Designing a minibinder against peptide deformylase

The target is bacterial peptide deformylase.

Target sequence: MTILPIYICTDKVLRQKAADCAKPYSQYKALAENMIQTMYKAPGVGLAAPQIGVSLKLVVYDAGNGPVVLINPEILSSSEQTAAYEEGCLSVPDITAEIIRPASVKFKAFDLDGYKYEKEVTGMEARVVQHELDHLSGILFIDRLQPKDKPAIEKLLKKAGMKVAVQKTR

Starting binder sequence: EPIFTEEQLERLARRLIEANEPHRVRAIDRDGGAADFERDENGKLRITKDPGFDARKVRRVFFADADESEEDAESLLFRF

Modelled complex:
Amino acid sequence: MTILPIYICTDKVLRQKAADCAKPYSQYKALAENMIQTMYKAPGVGLAAPQIGVSLKLVVYDAGNGPVVLINPEILSSSEQTAAYEEGCLSVPDITAEIIRPASVKFKAFDLDGYKYEKEVTGMEARVVQHELDHLSGILFIDRLQPKDKPAIEKLLKKAGMKVAVQKTR
Amino acid sequence: EPIFTEEQLERLARRLIEANEPHRVRAIDRDGGAADFERDENGKLRITKDPGFDARKVRRVFFADADESEEDAESLLFRF
Repeated sequence: MTILPIYICTDKVLRQKAADCAKPYSQYKALAENMIQTMYKAPGVGLAAPQIGVSLKLVVYDAGNGPVVLINPEILSSSEQTAAYEEGCLSVPDITAEIIRPASVKFKAFDLDGYKYEKEVTGMEARVVQHELDHLSGILFIDRLQPKDKPAIEKLLKKAGMKVAVQKTR
Repeated sequence: EPIFTEEQLERLARRLIEANEPHRVRAIDRDGGAADFERDENGKLRITKDPGFDARKVRRVFFADADESEEDAESLLFRF
């Protein structure tokens, strides 16, 4: 078990589009296990491979049912209903903001054994899945700020030396 | 929207304790009810809940140390 370094928002890898994981997916078992331990130790409840410097579509999270590994995940649909929660990101230290996202999503993914599955999720699980999958497209939660919060957060980012271009997310 | 069942919160608290060894993990619901998760002297998880605590309404989960103000503790909920 190895605790991996967490990269921050000024690192290039966090703005790249991640590559698909190649078969057989069982080759990622050790990496996923290290990511899970890194997630808990950070501490946090979700982690995407770009956050540990690996530009692959690999995500781990724990929304209360134990650790889940998502390989090549993709959101299939999103609810019209939205929810607002205060999000933080391990790669944007000491910054939190209220983020509006769909309240539920349906996604597909593969597991480490190579089985494809689809799942509809709500609540915290929907939130973490959406946050982590954004990382696979080089999207940070600060790209989704409500307009009223953007000036204050951008000032905090500049003060902390984390000046990043806010990307278009629509 | 429910955040956790009680079982889900317990499982998550256990994993956080195993990885970080804090004195206590505390969850606070929207009504101010608390649940505490900590190791007893035998290393087993002890759970203490206020009457009426509701894991579905949890708004904060954090490491609760004896000397730290709860208002200043950073919540682990939605920390990604």

All structures and binding effects described here are computed predictions, and none has been measured.

Round 1. What happens when the binder has aspartate in place of Asn20, in its first helix, and phenylalanine in place of Arg79, in its C-terminal tail?

Result: It is predicted to bind far more weakly. Asn20 and Arg79 originally hydrogen-bond to the backbone of target Tyr40 and Pro43, respectively. Neither new side chain would normally donate such a bond, but the mutant cannot be placed reliably, so its contacts are unknown. The starting design remains the parent sequence, on which further mutations are made.

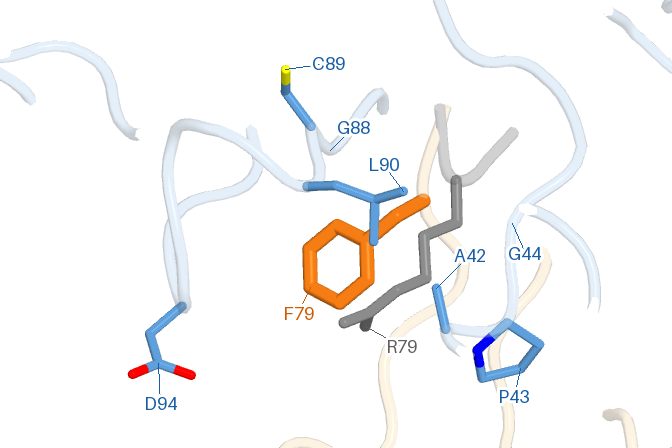
Phenylalanine (orange) in place of binder Arg79 (gray), with target residues including Pro43, Gly44 and Leu90 (blue). The close-ups each come from a single predicted structure, whose polar contacts are dashed; the discussion ignores those that don't recur across predictions.

Round 2. How does the binder fare with asparagine in place of Leu12, in the first helix, and tyrosine in place of Arg79?

Result: Computed binding goes down sharply. In the parent, Leu12 rests against target Val45 and Asp62, while Arg79 lies along target Pro43, Gly44 and Leu90. The mutant yields no trustworthy complex, and the blame cannot be divided between the mutations.

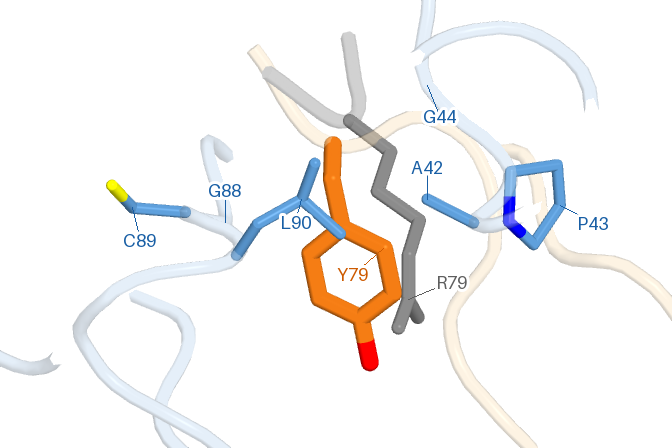
Tyrosine in place of binder Arg79, with target Pro43, Gly44 and Leu90.

Round 3. What does phenylalanine in place of Arg79 do alone?

Result: The mutation is predicted to be deleterious. The residue still touches target Pro43 and Leu90 and keeps its backbone bond to Val45, but loses the hydrogen bond to Pro43 and the contact with Gly44. A nonpolar ring apparently cannot replace that polar interaction. The larger drop in round 1 suggests that binder Asp20 adds harm there.

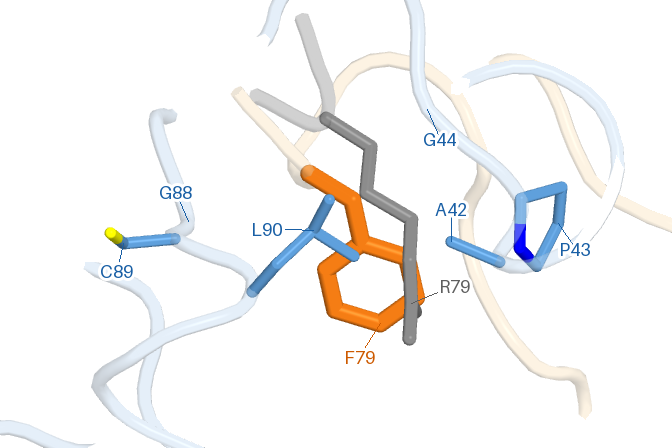
Phenylalanine in place of binder Arg79, with target Pro43, Gly44 and Leu90.

Round 4. What follows from valine in place of Leu45, in the binder's third strand, together with glutamine in place of Arg79?

Result: The modelled interaction gets weaker. Neither residue at binder position 45 makes lasting contact with the target. Gln79 touches target Gly88 and Leu90 but gives up Pro43 and Gly44, and its side chain forms no hydrogen bond to the target. That loss may matter, although the valine could also affect the binder's fold.

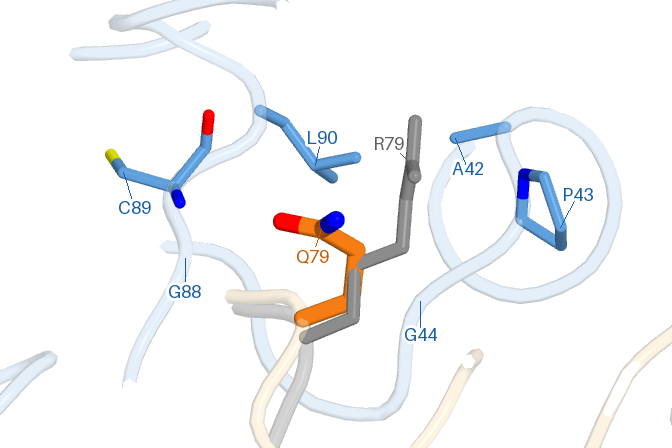
Glutamine in place of binder Arg79, with target Pro43, Gly88 and Leu90.

Round 5. How does the tail respond to asparagine in place of Phe78 and arginine in place of Phe80?

Result: This design is predicted to bind much worse. Phe78 lies against target Tyr85, Met124 and Arg127, whereas Asn78 leans on Glu86 instead. Arg80 retains contact with target Val128 and His131 but loses Val45, Glu87 and Arg127. Polar side chains probably fill these sites less well than aromatic rings, though the two effects are not separated.

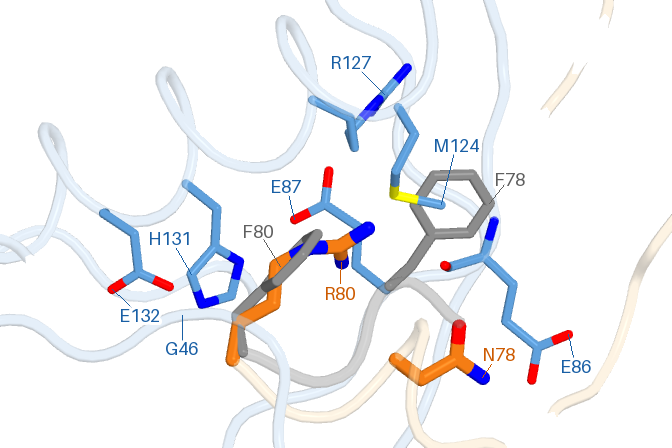
Asparagine in place of binder Phe78 and arginine in place of Phe80, with target Glu86, Met124, Arg127 and His131.

Round 6. What is the effect of phenylalanine in place of Leu16, in the first helix?

Result: The binder is predicted to bind more tightly. Leu16 only grazes target Tyr40 and Pro43, while Phe16 settles against both and also reaches Gly44 and Val45. The larger, flat side chain appears to cover a mostly nonpolar patch that leucine leaves open. This design becomes the parent sequence.

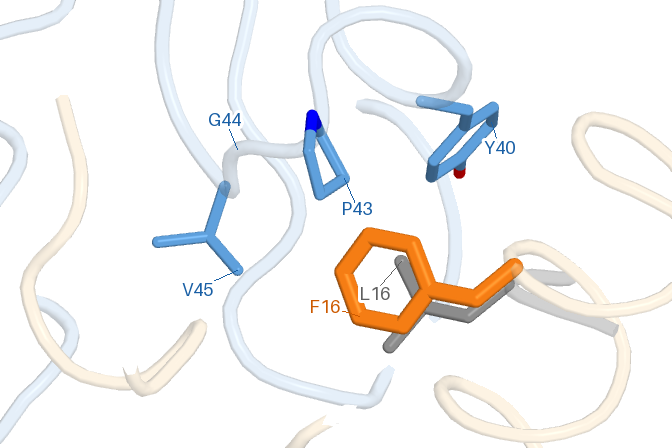
Phenylalanine in place of binder Leu16, with target Tyr40, Pro43, Gly44 and Val45.

Round 7. What does threonine in place of Leu12 do to this parent?

Result: The modelled interaction gets much weaker. Leu12 now sits against target Asp62 and Gly64, but threonine merely brushes Ala63 and Gly64. Binder Phe16 also loses its contact with target Gly44. Threonine is shorter and less suited to a helix, and either property could loosen the fit.

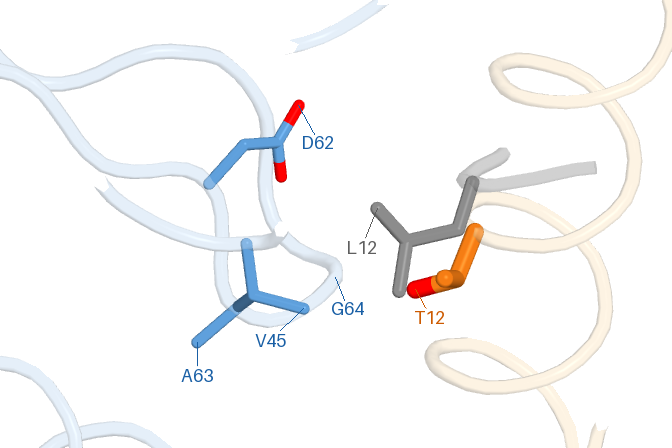
Threonine in place of binder Leu12, with target Asp62, Ala63 and Gly64.

Round 8. What happens with tyrosine in place of Leu12 and phenylalanine in place of Arg15, about one helical turn apart?

Result: The pair is predicted to be strongly deleterious. The parent's Leu12 contacts target Asp62 and Gly64, and its Arg15 contacts target Tyr40. Two bulky rings might crowd this face of the helix, but the modelled complex is too uncertain to show where they go.

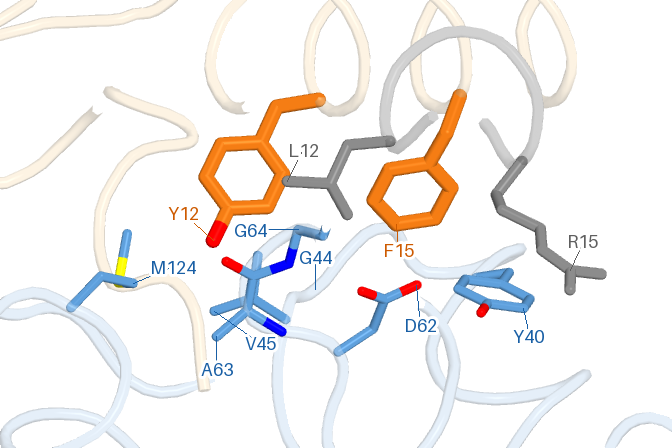
Tyrosine in place of binder Leu12 and phenylalanine in place of Arg15, with target Tyr40, Asp62 and Gly64.

Round 9. How does tyrosine in place of Leu12 fare by itself?

Result: Computed binding again goes down steeply, so this mutation alone suffices for a large loss. Tyr12 meets target Val45 and Met124 instead of Asp62 and Gly64. Binder Arg15 gains a hydrogen bond to target Tyr40 and a salt bridge to Asp62, without rescuing the design. Together with the threonine result, this suggests that the site suits leucine's size and shape.

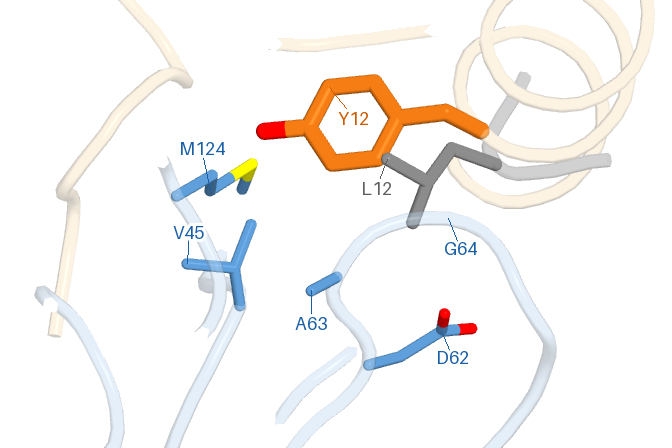
Tyrosine in place of binder Leu12, with target Val45, Asp62, Gly64 and Met124.

Round 10. What comes of valine in place of Ile3, in the N-terminal loop, and tyrosine in place of Phe80?

Result: The design is predicted to bind worse. Ile3 scarcely reaches target Tyr85, and valine makes no persistent contact. Tyr80 preserves the contacts of phenylalanine, but binder Phe78 trades target Met124 and Arg127 for Glu86. The added hydroxyl may nudge the tail, although a contribution from Val3 cannot be excluded.

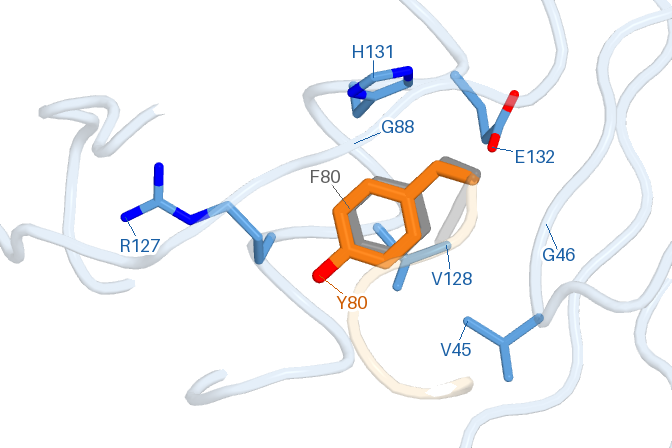
Tyrosine in place of binder Phe80, with target Val45, Arg127, Val128 and His131.

Round 11. What is the effect of isoleucine in place of Gln8, in the first helix?

Result: Much weaker binding is predicted. Both side chains touch target Gly64, but only glutamine hydrogen-bonds to Asn65. Binder Phe78 also loses contact with target Met124. A branched, nonpolar residue seems a poor partner for the polar loop around target Asn65.

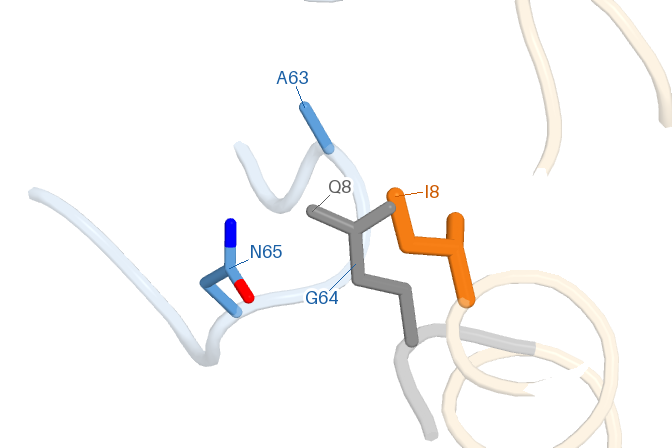
Isoleucine in place of binder Gln8, with target Ala63, Gly64 and Asn65.

Round 12. What happens with alanine in place of Arg79?

Result: Computed binding goes down by a large margin. Alanine keeps the backbone bond to target Val45 and still touches Leu90, but loses Gly44 and both the packing and the hydrogen bond at Pro43. The side chain therefore seems to contribute much that the backbone cannot.

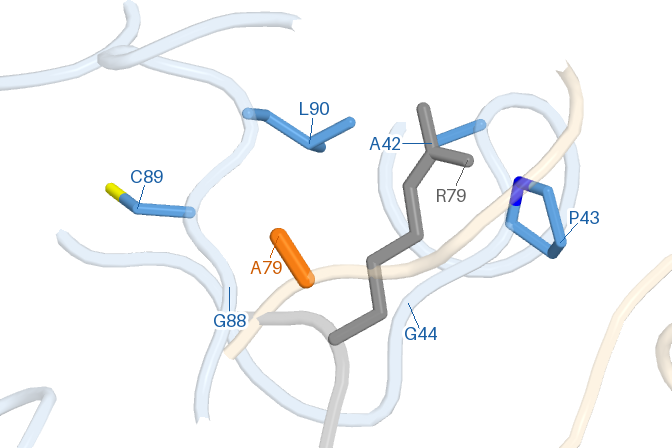
Alanine in place of binder Arg79, with target Pro43, Gly44 and Leu90.

Round 13. How does the binder fare with lysine in place of Arg79?

Result: It is predicted to bind more weakly. Lysine keeps the positive charge and touches target Pro43 and Leu90, yet lacks the hydrogen bond to Pro43 and the Gly44 contact. Binder Phe78 also shifts from target Met124 and Arg127 to Glu86 and Glu87. Length may explain why lysine costs less than alanine, but charge does not appear sufficient.

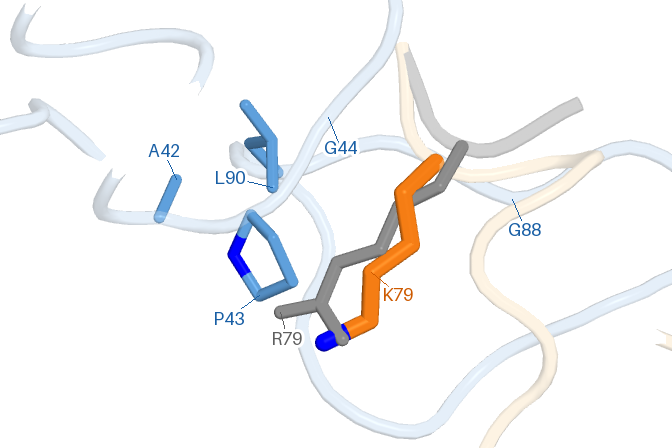
Lysine in place of binder Arg79, with target Pro43, Gly44 and Leu90.

Round 14. What does tyrosine in place of Phe4 do in the N-terminal loop?

Result: The modelled interaction gets weaker. Either ring rests on target Met124, and the mutant even adds contacts from binder Ile3 to target Met124 and from binder Phe78 to target Glu86. The contacts do not explain the decline.

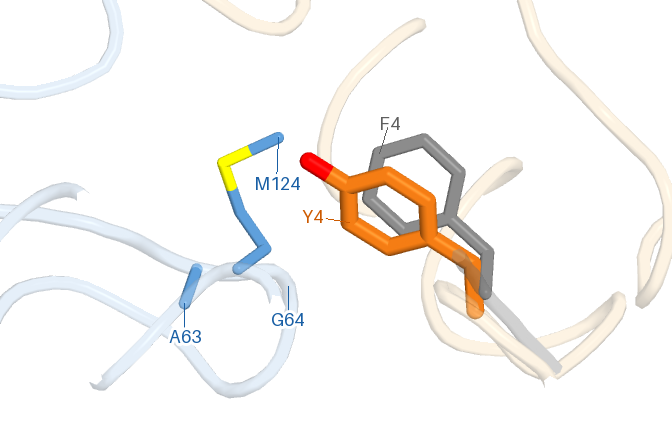
Tyrosine in place of binder Phe4, with target Ala63, Gly64 and Met124.

Round 15. What follows from methionine in place of Glu1, at the N-terminus, and methionine in place of Val61, in the fourth strand?

Result: The pair is predicted to be beneficial. Glu1 only skims target Tyr85 and Thr122, Met1 only skims Ala84, and binder position 61 has no stable target contact either way. Binder Pro2, however, gains target Tyr85 and Met124, and binder Phe80 gains Tyr85, while binder Phe78 loses target Arg127. The benefit may thus be indirect, and neither mutation can be credited alone. Both join Phe16 in the parent sequence.

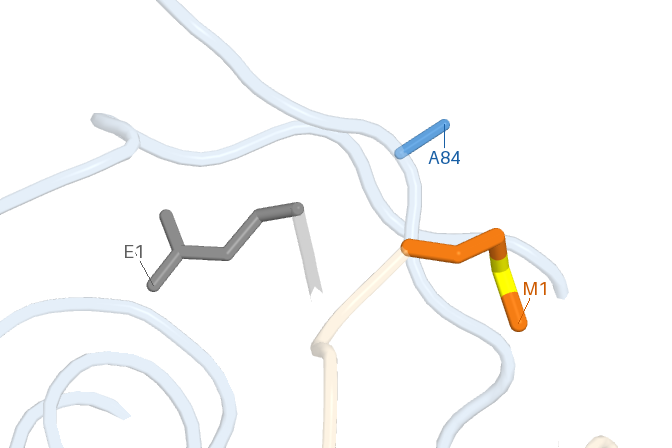
Methionine in place of binder Glu1, with target Ala84 and the old binder laid onto the new pose.

Round 16. What is the effect of leucine in place of Phe63, also in the fourth strand?

Result: The design is predicted to bind far worse. Both residues touch target Pro43, so the contacts leave the loss unexplained. The ring may fit against proline better or help support the binder's own fold.

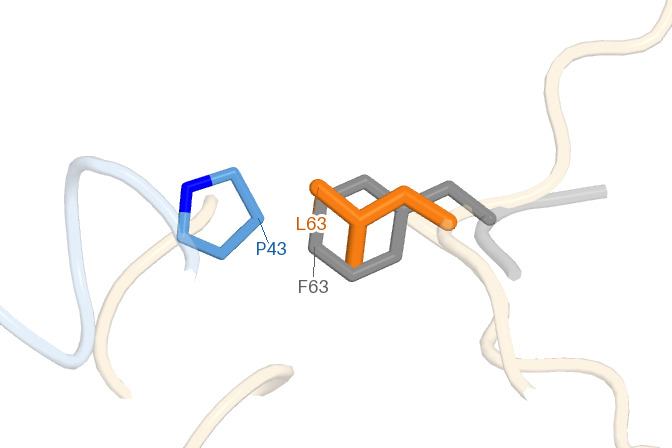
Leucine in place of binder Phe63, with target Pro43.

Round 17. What does glutamine in place of Arg79 do alone in the current parent?

Result: The mutation is predicted to be roughly neutral and is not carried forward. Arginine here hydrogen-bonds to the backbone of target Ala42 and Pro43. Glutamine instead bonds to the backbone of target Cys89 and touches Gly88, while keeping Val45 and Leu90. The Cys89 bond, absent in round 4, may compensate, although that round also differs in its parent and its second mutation.

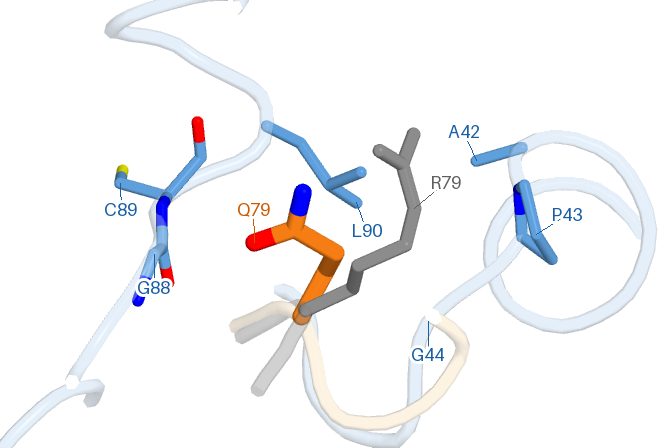
Glutamine in place of binder Arg79, with target Ala42, Pro43, Gly88, Cys89 and Leu90.

The best design is that of round 15, with methionine in place of Glu1, phenylalanine in place of Leu16 and methionine in place of Val61. It is predicted to bind far better than the starting design, and its interface is modelled with confidence.

Final binder sequence: MPIFTEEQLERLARRFIEANEPHRVRAIDRDGGAADFERDENGKLRITKDPGFDARKVRRMFFADADESEEDAESLLFRF

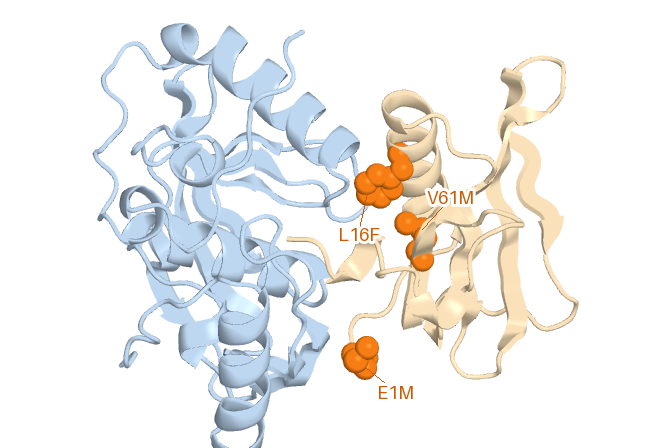
The whole final complex, with the target pale blue, the binder pale orange and the side chains that differ from the start as orange spheres.

The predictions favor a binder whose tail forms backbone hydrogen bonds with target Val45 and Gly88. Binder Phe78 covers target Tyr85 and Glu86, and binder Phe80 sits among target Val45, Tyr85, Glu87, Arg127, Val128 and His131. Between them, position 79 does best with a side chain that hydrogen-bonds to the target backbone: arginine or, in the final background, glutamine.

On the binder's first helix, the models favor polar glutamine at 8 and medium-sized leucine at 12, both beside target Gly64, and phenylalanine at 16 over target Tyr40 and Pro43 to Val45. Binder Asn20 supplies a hydrogen bond to the backbone of target Tyr40. Elsewhere in the binder, phenylalanine is preferred at 4 and 63, and the methionines at 1 and 61 are supported only as a pair.

The predictions argue against threonine or tyrosine at binder position 12, isoleucine at 8, tyrosine at 4, leucine at 63, and alanine, lysine or phenylalanine at 79. On the less direct evidence of paired mutations, they also discourage aspartate at 20 and more polar replacements for the tail's two phenylalanines.